Engineer: A lysine on a helix of the target sits between both chains of our antibody Fv. The target is the large ribosomal subunit protein bL25 from Marinomonas sp.

Target sequence: MSLSINAVARTQEGKGASRRLRNEGLVPAVIYGGETAPVSISFKDNELLKAVGTPGFLTGLVEVTVEGKTEQVLVKALQRHPSTGAVMHMDLQRAQADKAITTRVPLSFINAAQSEGVSKQGGRLTVESKLAEVRCLPANLPEVLTVDVIKGQLDQIFHLSDVILPEGVELVSLLKGEDHDQPIARIGKSKR

Starting design: VH: QVQLVQSGAEVKKPGASVKLSCKASGYTFTKYYINWVRQAPGKGLEWIARINPNSGKTYYNEKFKGRATLTADKSTSTAYMQLSSLRSEDTAVYFCARDTYYWDSGLYDEYFDYWGQGTTVTVSS VL: DIVMTQSPSSLSASVGDRVTITCKASQDISSYVAWYQQKPGKAPKALIYAASSLQSGVPDRFTGSGSGTDFTLTISSLQPEDFADYFCQQSYDTPYTFGGGTKVEIK

Modelled complex:
Amino acid sequence: MSLSINAVARTQEGKGASRRLRNEGLVPAVIYGGETAPVSISFKDNELLKAVGTPGFLTGLVEVTVEGKTEQVLVKALQRHPSTGAVMHMDLQRAQADKAITTRVPLSFINAAQSEGVSKQGGRLTVESKLAEVRCLPANLPEVLTVDVIKGQLDQIFHLSDVILPEGVELVSLLKGEDHDQPIARIGKSKR
Amino acid sequence: QVQLVQSGAEVKKPGASVKLSCKASGYTFTKYYINWVRQAPGKGLEWIARINPNSGKTYYNEKFKGRATLTADKSTSTAYMQLSSLRSEDTAVYFCARDTYYWDSGLYDEYFDYWGQGTTVTVSS
Amino acid sequence: DIVMTQSPSSLSASVGDRVTITCKASQDISSYVAWYQQKPGKAPKALIYAASSLQSGVPDRFTGSGSGTDFTLTISSLQPEDFADYFCQQSYDTPYTFGGGTKVEIK
């Protein structure tokens, strides 16, 4: 699924310029990476707020249009005001079709309620990781990765190796070997 | 305090083997990987291999596969590296280093937080 | 293998100068970067991990930045004890690889 947002190029940078932009209802951002120079842009605050609330915007490929030119990017950093939560700044990395990208993808745990651990053994699924870091070409970037816990038992721990991977998608942690198969969820005793 | 104490300097002829030791103290030996890194005179650092001391599982840089052998002795908290078929270009300082992954892994935390003092291996005819 | 291209290979600077060292990775390695200081005849010492996190006991004049392919180590006000070699290292994938090093000489 492709998400898009419009942006305006900006020539002034720095702390003072960024503060003036935010006072005008604009959110500063930078597009970097690839073989072209970084581009300073801004988003309308209301349009960005809507986009950030859209599933896949912060974790998937986004089309950003700047003065009629469209780029595919990933959100790599997002700075929020510590007390209000408002987006203060965004860093966007260019995605090139022939170069692998590294980004975080949401995990979806399915069938917990139907598992013996939960349904018959008094367990509750506790999710320890909501995201997994992947490497893939941009065209292969999934919106979500699934972990099927239907066979889960009480006290069972699920690991990165339990994630169902589409073709062309690798888990970054597992590139370094089986000893990096980190836990991502467990079925543990429900406290009453 | 964490310490990695390495064996003393070695002088070897081409074709020989060397076995280096790295004794760990101040932490639970089996909870952290041990990596081996070398530095030839006037050159940068080159990763050789790592071992999980708990399982004995090893991972080698392909450049050294077949010549380097890592082992670990849990009872003495000592890691070993044997390098065979030595050549003059193997002349270097060899370091062991503790990997942070196993104990306190963050998403990007893995690095070498403690290093041994190094062992000089000289290969000459 | 992931190539870490470090620059400059050497530099001379005065006490108090701001010094910047860069590493460029041959592919996107996210923030899997550490920086080490090495003095002559000594083992490397960790300064920065996870691209920007300061190792315990390291002065805050050392800062790391970057993500993806481009990484920077900055010494904000060079001190006499900062005369050393500096190396970046990636831990994204094996074999772990190091930058070629930067020798910082104090005038």

Analyst: All structures and binding effects here are computed and would need confirming by experiment. Numbering is sequential along each chain. Residues marked heavy or light are the binder's; the rest are the target's.

Engineer: The first step is heavy N52K with light Y32K and Y92W. Heavy Asn52 grazes Asp179. Light Tyr32 hydrogen-bonds to Glu133 and touches Val172, while light Tyr92 hydrogen-bonds to Thr102 and lies against Arg135, Val172 and Leu175. Is the variant likely to be stickier?

Analyst: No, likely far less sticky. No reliable pose emerges. Losing the tyrosines' combined packing and hydrogen bonding may be responsible, though no mutation is isolated.

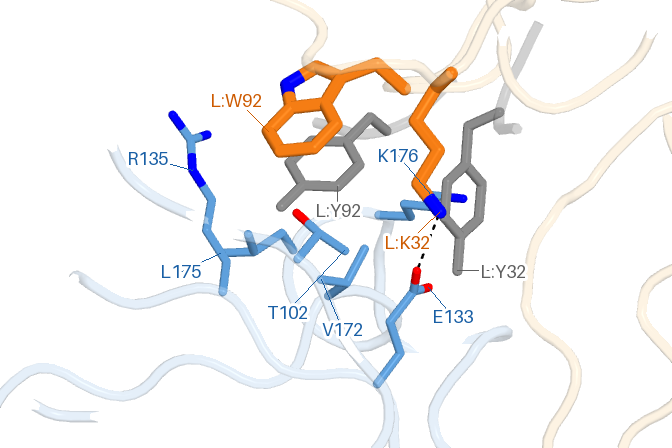
Light Y92W and Y32K near Thr102, Glu133, Arg135 and Val172, with old side chains gray, new ones orange and target residues blue. Each close-up shows one of several predicted models, with close polar atoms joined by dashes; the text follows the consensus of the predictions, so the two can differ.

Engineer: Tell me whether heavy R50Q and Y101Q affect binding. Heavy Arg50 hydrogen-bonds to the Lys176 backbone, and heavy Tyr101 rests against His180 and Gln182.

Analyst: They seem to: predicted binding weakens greatly, again without a dependable pose. Glutamine may lack the reach or broad surface needed at one or both positions.

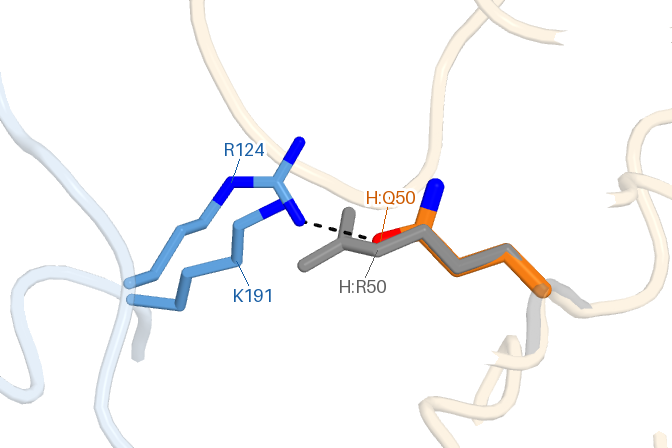
Heavy R50Q with Arg124 and Lys191, the old binder overlaid on the new pose.

Engineer: Heavy Trp103 has no steady contact, and light Asp93 touches Leu175. Does heavy W103Y with light D93N retain, exceed or fall short of the starting binding?

Analyst: It is predicted to retain it. Heavy Tyr103 hydrogen-bonds to His159 and meets Pro183, without evident benefit. Light Asn93 still touches Leu175, a contact that apparently needs no charge. The start remains the current lead.

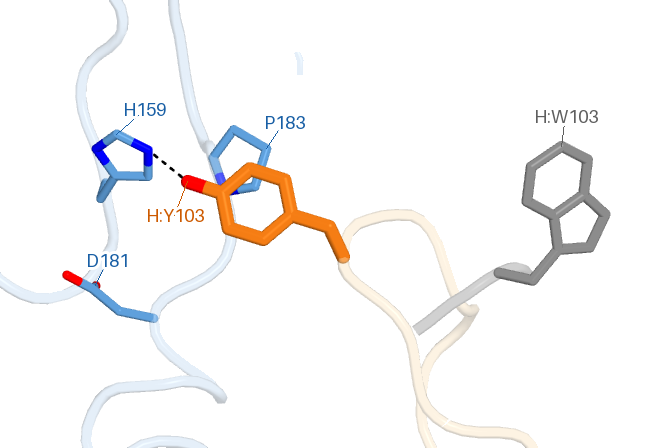
Heavy W103Y with His159, Asp181 and Pro183, the old binder overlaid on the new pose.

Engineer: Heavy S55R, W103Y and D109P replace residues without stable target contacts. Is their effect enhancing, neutral or detrimental?

Analyst: Neutral for computed affinity, so none is kept. The replacements don't engage the target either, which probably explains it.

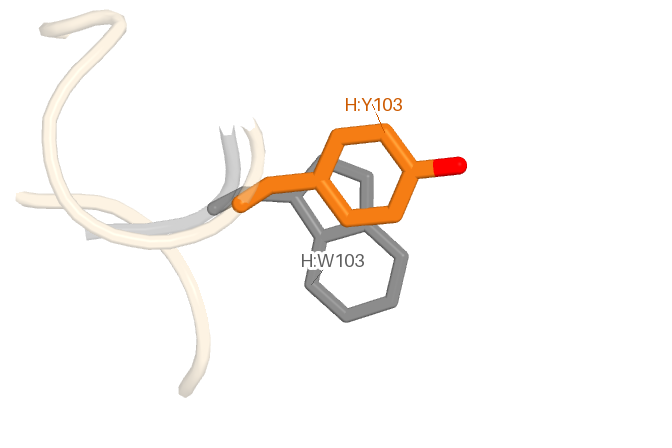
Heavy W103Y, with no target residue close enough to draw.

Engineer: Next, heavy W103Y and D109P come with light T94Y, whose threonine brushes Leu175 and Lys176. Does this enhance binding?

Analyst: Yes, slightly, in the prediction, and all three enter the current lead. Light Tyr94 lies against Lys176, heavy Tyr103 grazes Pro183, and heavy Pro109 makes no steady contact. A ring along lysine's hydrocarbon stem may help, but its share isn't isolated.

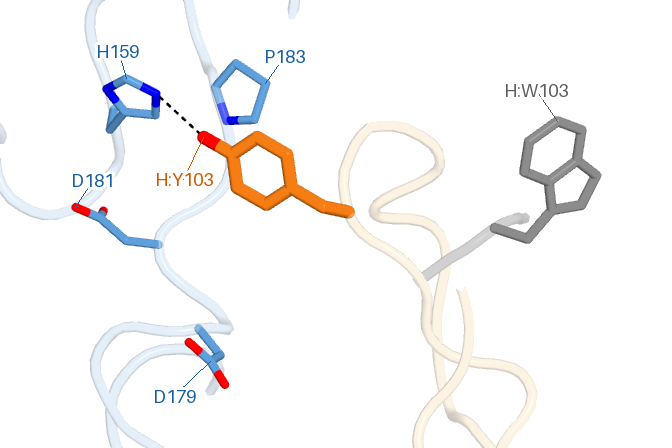
Heavy W103Y with His159, Asp179, Asp181 and Pro183, the old binder overlaid on the new pose.

Engineer: Heavy Tyr101 now hydrogen-bonds to the Asp179 backbone and touches His180; light Ser31 has no steady partner. Are heavy Y101W and light S31N likely to make the binder stickier?

Analyst: No, likely unchanged, so the current lead stays. Heavy Trp101 loses the hydrogen bond but still covers His180, suggesting either ring serves. Light Asn31 remains unengaged.

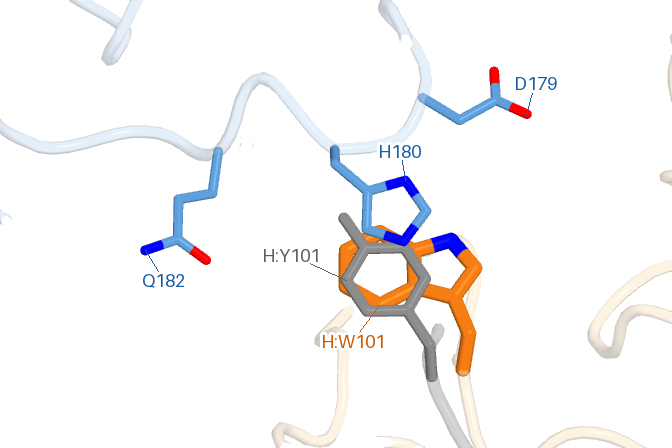
Heavy Y101W beside Asp179, His180 and Gln182.

Engineer: Tell me whether heavy Y101W, G106P and L107G affect binding. The tyrosine has those same contacts, the glycine backbone hydrogen-bonds to Gln182, and the leucine holds nothing steadily.

Analyst: They don't appear to in the model, and aren't kept. Heavy Trp101 meets Asp179 and His180, while heavy Pro106 rests on Gln182 and heavy Gly107 skims it. Packing may offset the lost hydrogen bonds.

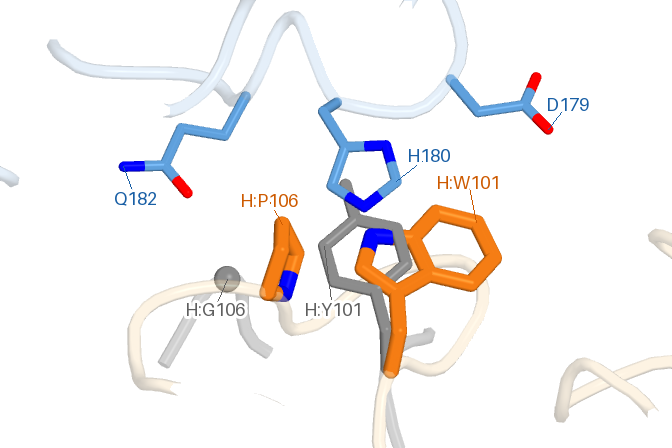
Heavy Y101W and G106P beside Asp179, His180 and Gln182.

Engineer: Heavy G106P and light Y94T replace the glycine bonded to Gln182 and the tyrosine against Lys176. Does binding match, exceed or fall short of the current lead's?

Analyst: It is predicted to fall short. Heavy Pro106 only grazes Gln182, and light Thr94 hardly reaches Leu175 and Lys176. Loosening both spots together plausibly explains the drop in this background.

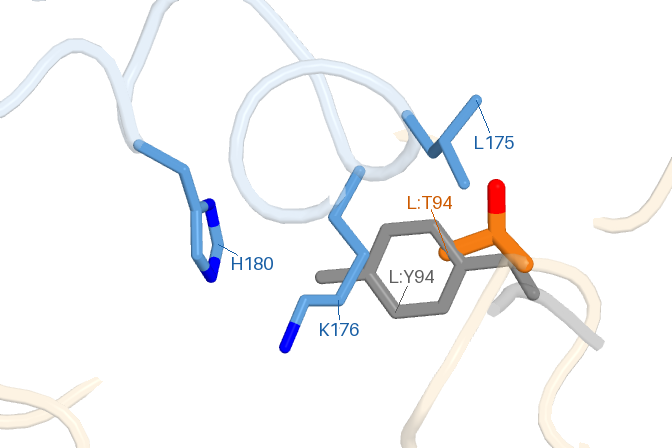
Light Y94T near Leu175, Lys176 and His180.

Engineer: How would you classify heavy K57R with light D93E and Y94T? Heavy Lys57 forms a salt bridge with Glu178, light Asp93 touches Leu175, and light Tyr94 touches Lys176.

Analyst: Enhancing for predicted affinity, and this becomes the current lead. Light Glu93 keeps Leu175 and adds a salt bridge to Arg135. Light Thr94 touches Lys176 and makes two hydrogen bonds to the Leu175 backbone. Heavy Arg57 merely brushes Glu178 and Asp179. Glutamate's extra length may let the loop reach Arg135 while settling against Leu175.

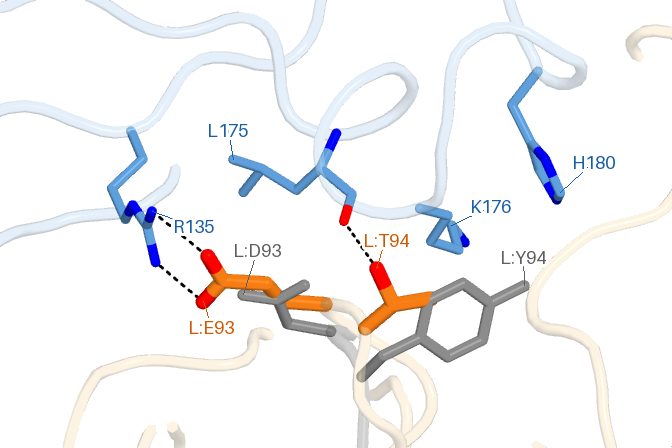
Light D93E and Y94T near Arg135, Leu175 and Lys176.

Engineer: Now take heavy R57K and Y101W with light E93D. The arginine and glutamate have those contacts, and the tyrosine rests on His180. Does this enhance binding?

Analyst: No, it reduces modelled binding. Heavy Lys57 regains Glu178, heavy Trp101 keeps His180, and light Asp93 still pairs with Arg135, but light Thr94 loses its hold on Leu175 and Lys176. That suggests loop placement matters beyond the salt bridge itself.

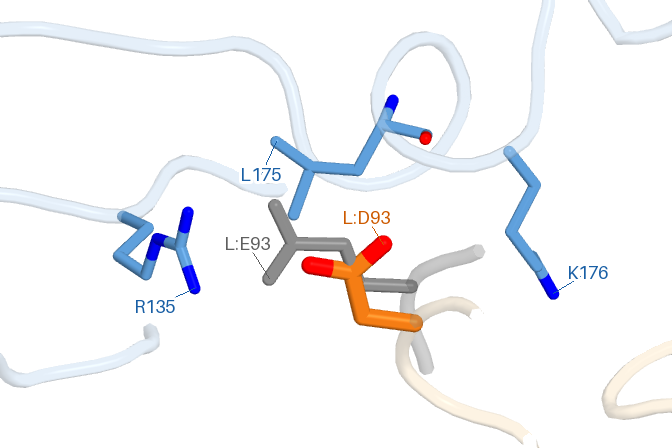
Light E93D near Arg135, Leu175 and Lys176.

Engineer: This step combines heavy Y101W, G106P and L107G with light S31N. Of the old residues, only the tyrosine has a steady contact, with His180. Is it likely stickier?

Analyst: No, likely unchanged, and the current lead stands. Heavy Trp101 adds Asp179 and heavy Pro106 meets Gln182; the other two stay unengaged. Hydrogen bonds lost from light Asp28 and light Thr94 may cancel any gain.

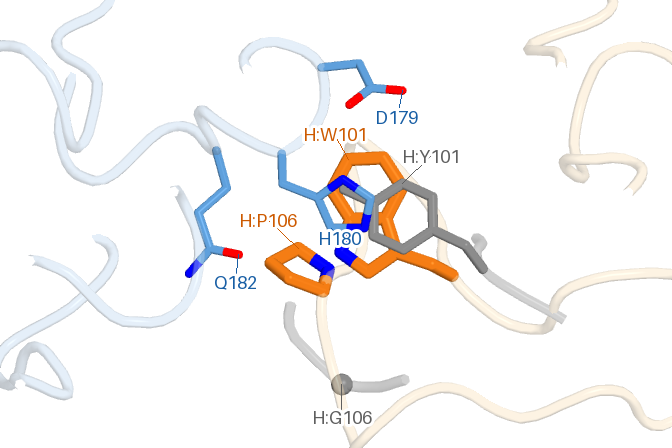
Heavy Y101W and G106P with Asp179, His180 and Gln182.

Engineer: Tell me whether heavy I34M, Y101W and G106P affect binding. Again, only the tyrosine holds the target, at His180.

Analyst: They don't appear to alter predicted binding, so none carries forward. Heavy Trp101 spans His180 and Gln182, heavy Pro106 skims Gln182, and heavy Met34 finds no partner. Extra packing on this polar loop seems to offer little.

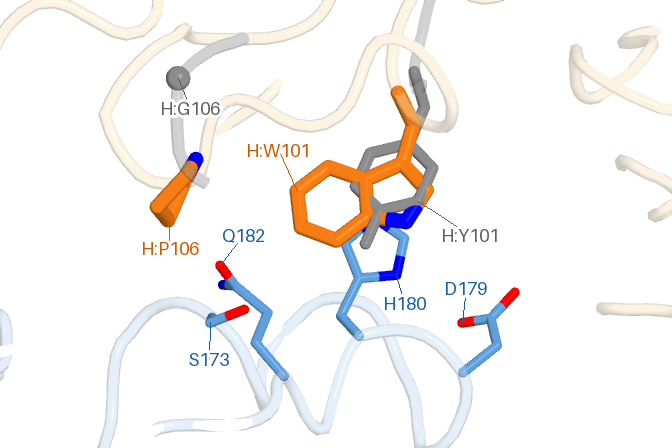
Heavy Y101W and G106P with Ser173, Asp179, His180 and Gln182.

Engineer: Consider heavy R57K, G106S and L107G with light S31D. The arginine brushes Glu178 and Asp179; the others lack steady contacts. Does binding match, exceed or fall short of the current lead's?

Analyst: It is predicted to exceed it slightly, and all four are kept. Heavy Ser106 and heavy Gly107 graze Gln182, while heavy Lys57 and light Asp31 hold nothing. Light Ser67, in the framework, now meets the target's Tyr32. These contacts don't clearly explain the gain.

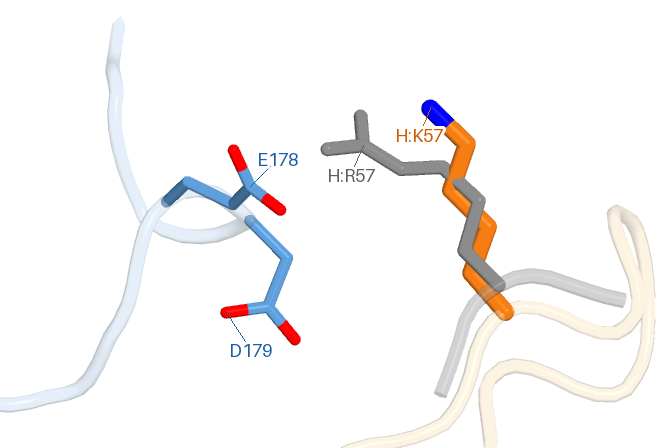
Heavy R57K near Glu178 and Asp179.

Engineer: How would you classify heavy Y101W and Y102T? The first tyrosine hydrogen-bonds to the Asp179 backbone and touches His180; the second has no stable contact.

Analyst: Neutral for computed affinity, so neither stays. Heavy Trp101 covers His180 and Gln182, and heavy Thr102 is unengaged. Heavy Tyr103 gains His159, Asp181 and Pro183 as light Ser67 loses its contact, possibly an even trade.

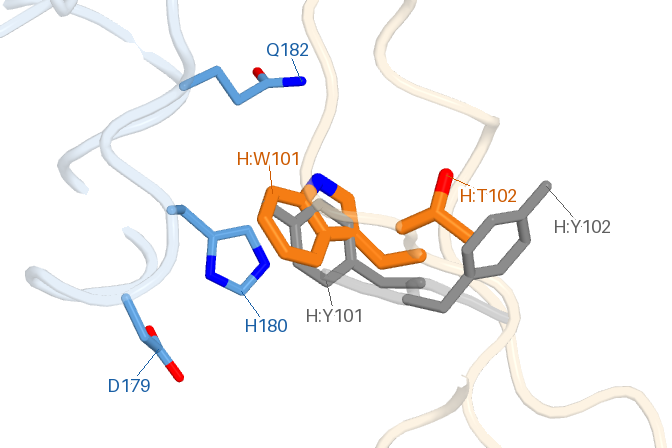
Heavy Y101W and Y102T near Asp179, His180 and Gln182.

Engineer: Do heavy Y33Q, Y101R and G107N enhance binding? Heavy Tyr33 leans on Asp179, heavy Tyr101 holds Asp179 and His180, and heavy Gly107 grazes Gln182.

Analyst: No, predicted binding is about the same. Heavy Gln33 hydrogen-bonds to Asp179, and heavy Asn107 has no steady partner. Heavy Arg101 reproduces both tyrosine contacts, probably because its flat guanidinium group can both pack and donate hydrogen bonds.

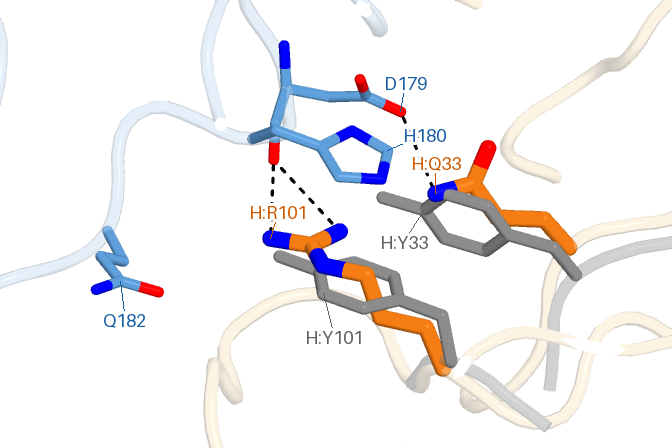
Heavy Y101R and Y33Q near Asp179, His180 and Gln182.

Engineer: Which design comes out best overall?

Analyst: The one carrying heavy W103Y, G106S, L107G and D109P with light S31D and D93E. It is predicted to bind far better than the start, with moderate confidence in its interface.

Final design: VH: QVQLVQSGAEVKKPGASVKLSCKASGYTFTKYYINWVRQAPGKGLEWIARINPNSGKTYYNEKFKGRATLTADKSTSTAYMQLSSLRSEDTAVYFCARDTYYYDSSGYPEYFDYWGQGTTVTVSS VL: DIVMTQSPSSLSASVGDRVTITCKASQDISDYVAWYQQKPGKAPKALIYAASSLQSGVPDRFTGSGSGTDFTLTISSLQPEDFADYFCQQSYETPYTFGGGTKVEIK

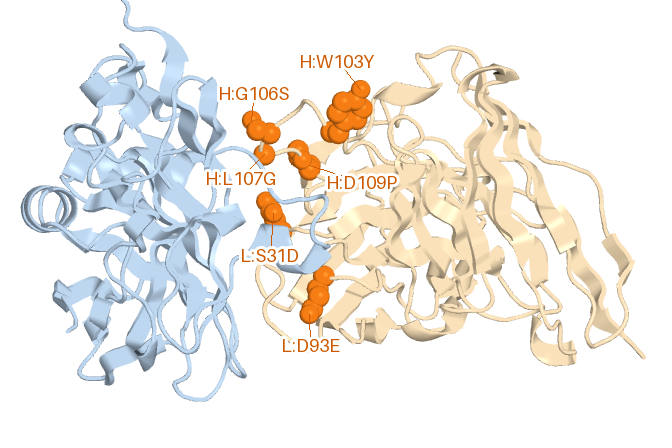
The final complex, target pale blue and binder pale orange, with side chains that differ from the start as orange spheres.

Engineer: What does this target want from a binder?

Analyst: The predictions favor surrounding Lys176, with heavy Glu110 pairing with its charge, heavy Arg50 and light Ser91 supplying hydrogen bonds, and light Tyr96 packing alongside. They favor tyrosines at light 32 and 92, with hydroxyls for Glu133 and Thr102 and rings for Val172 and Leu175. They also favor light Glu93 reaching Arg135 while light Thr94 holds the Leu175 backbone.

Heavy 101 seems to need a large, flat group against His180, whether tyrosine, tryptophan or arginine, and extra contacts nearby bring little. The predictions argue against shortening light Glu93, replacing light Tyr32 and light Tyr92 together, or putting glutamine at both heavy 50 and 101, although each warning rests on combined mutations.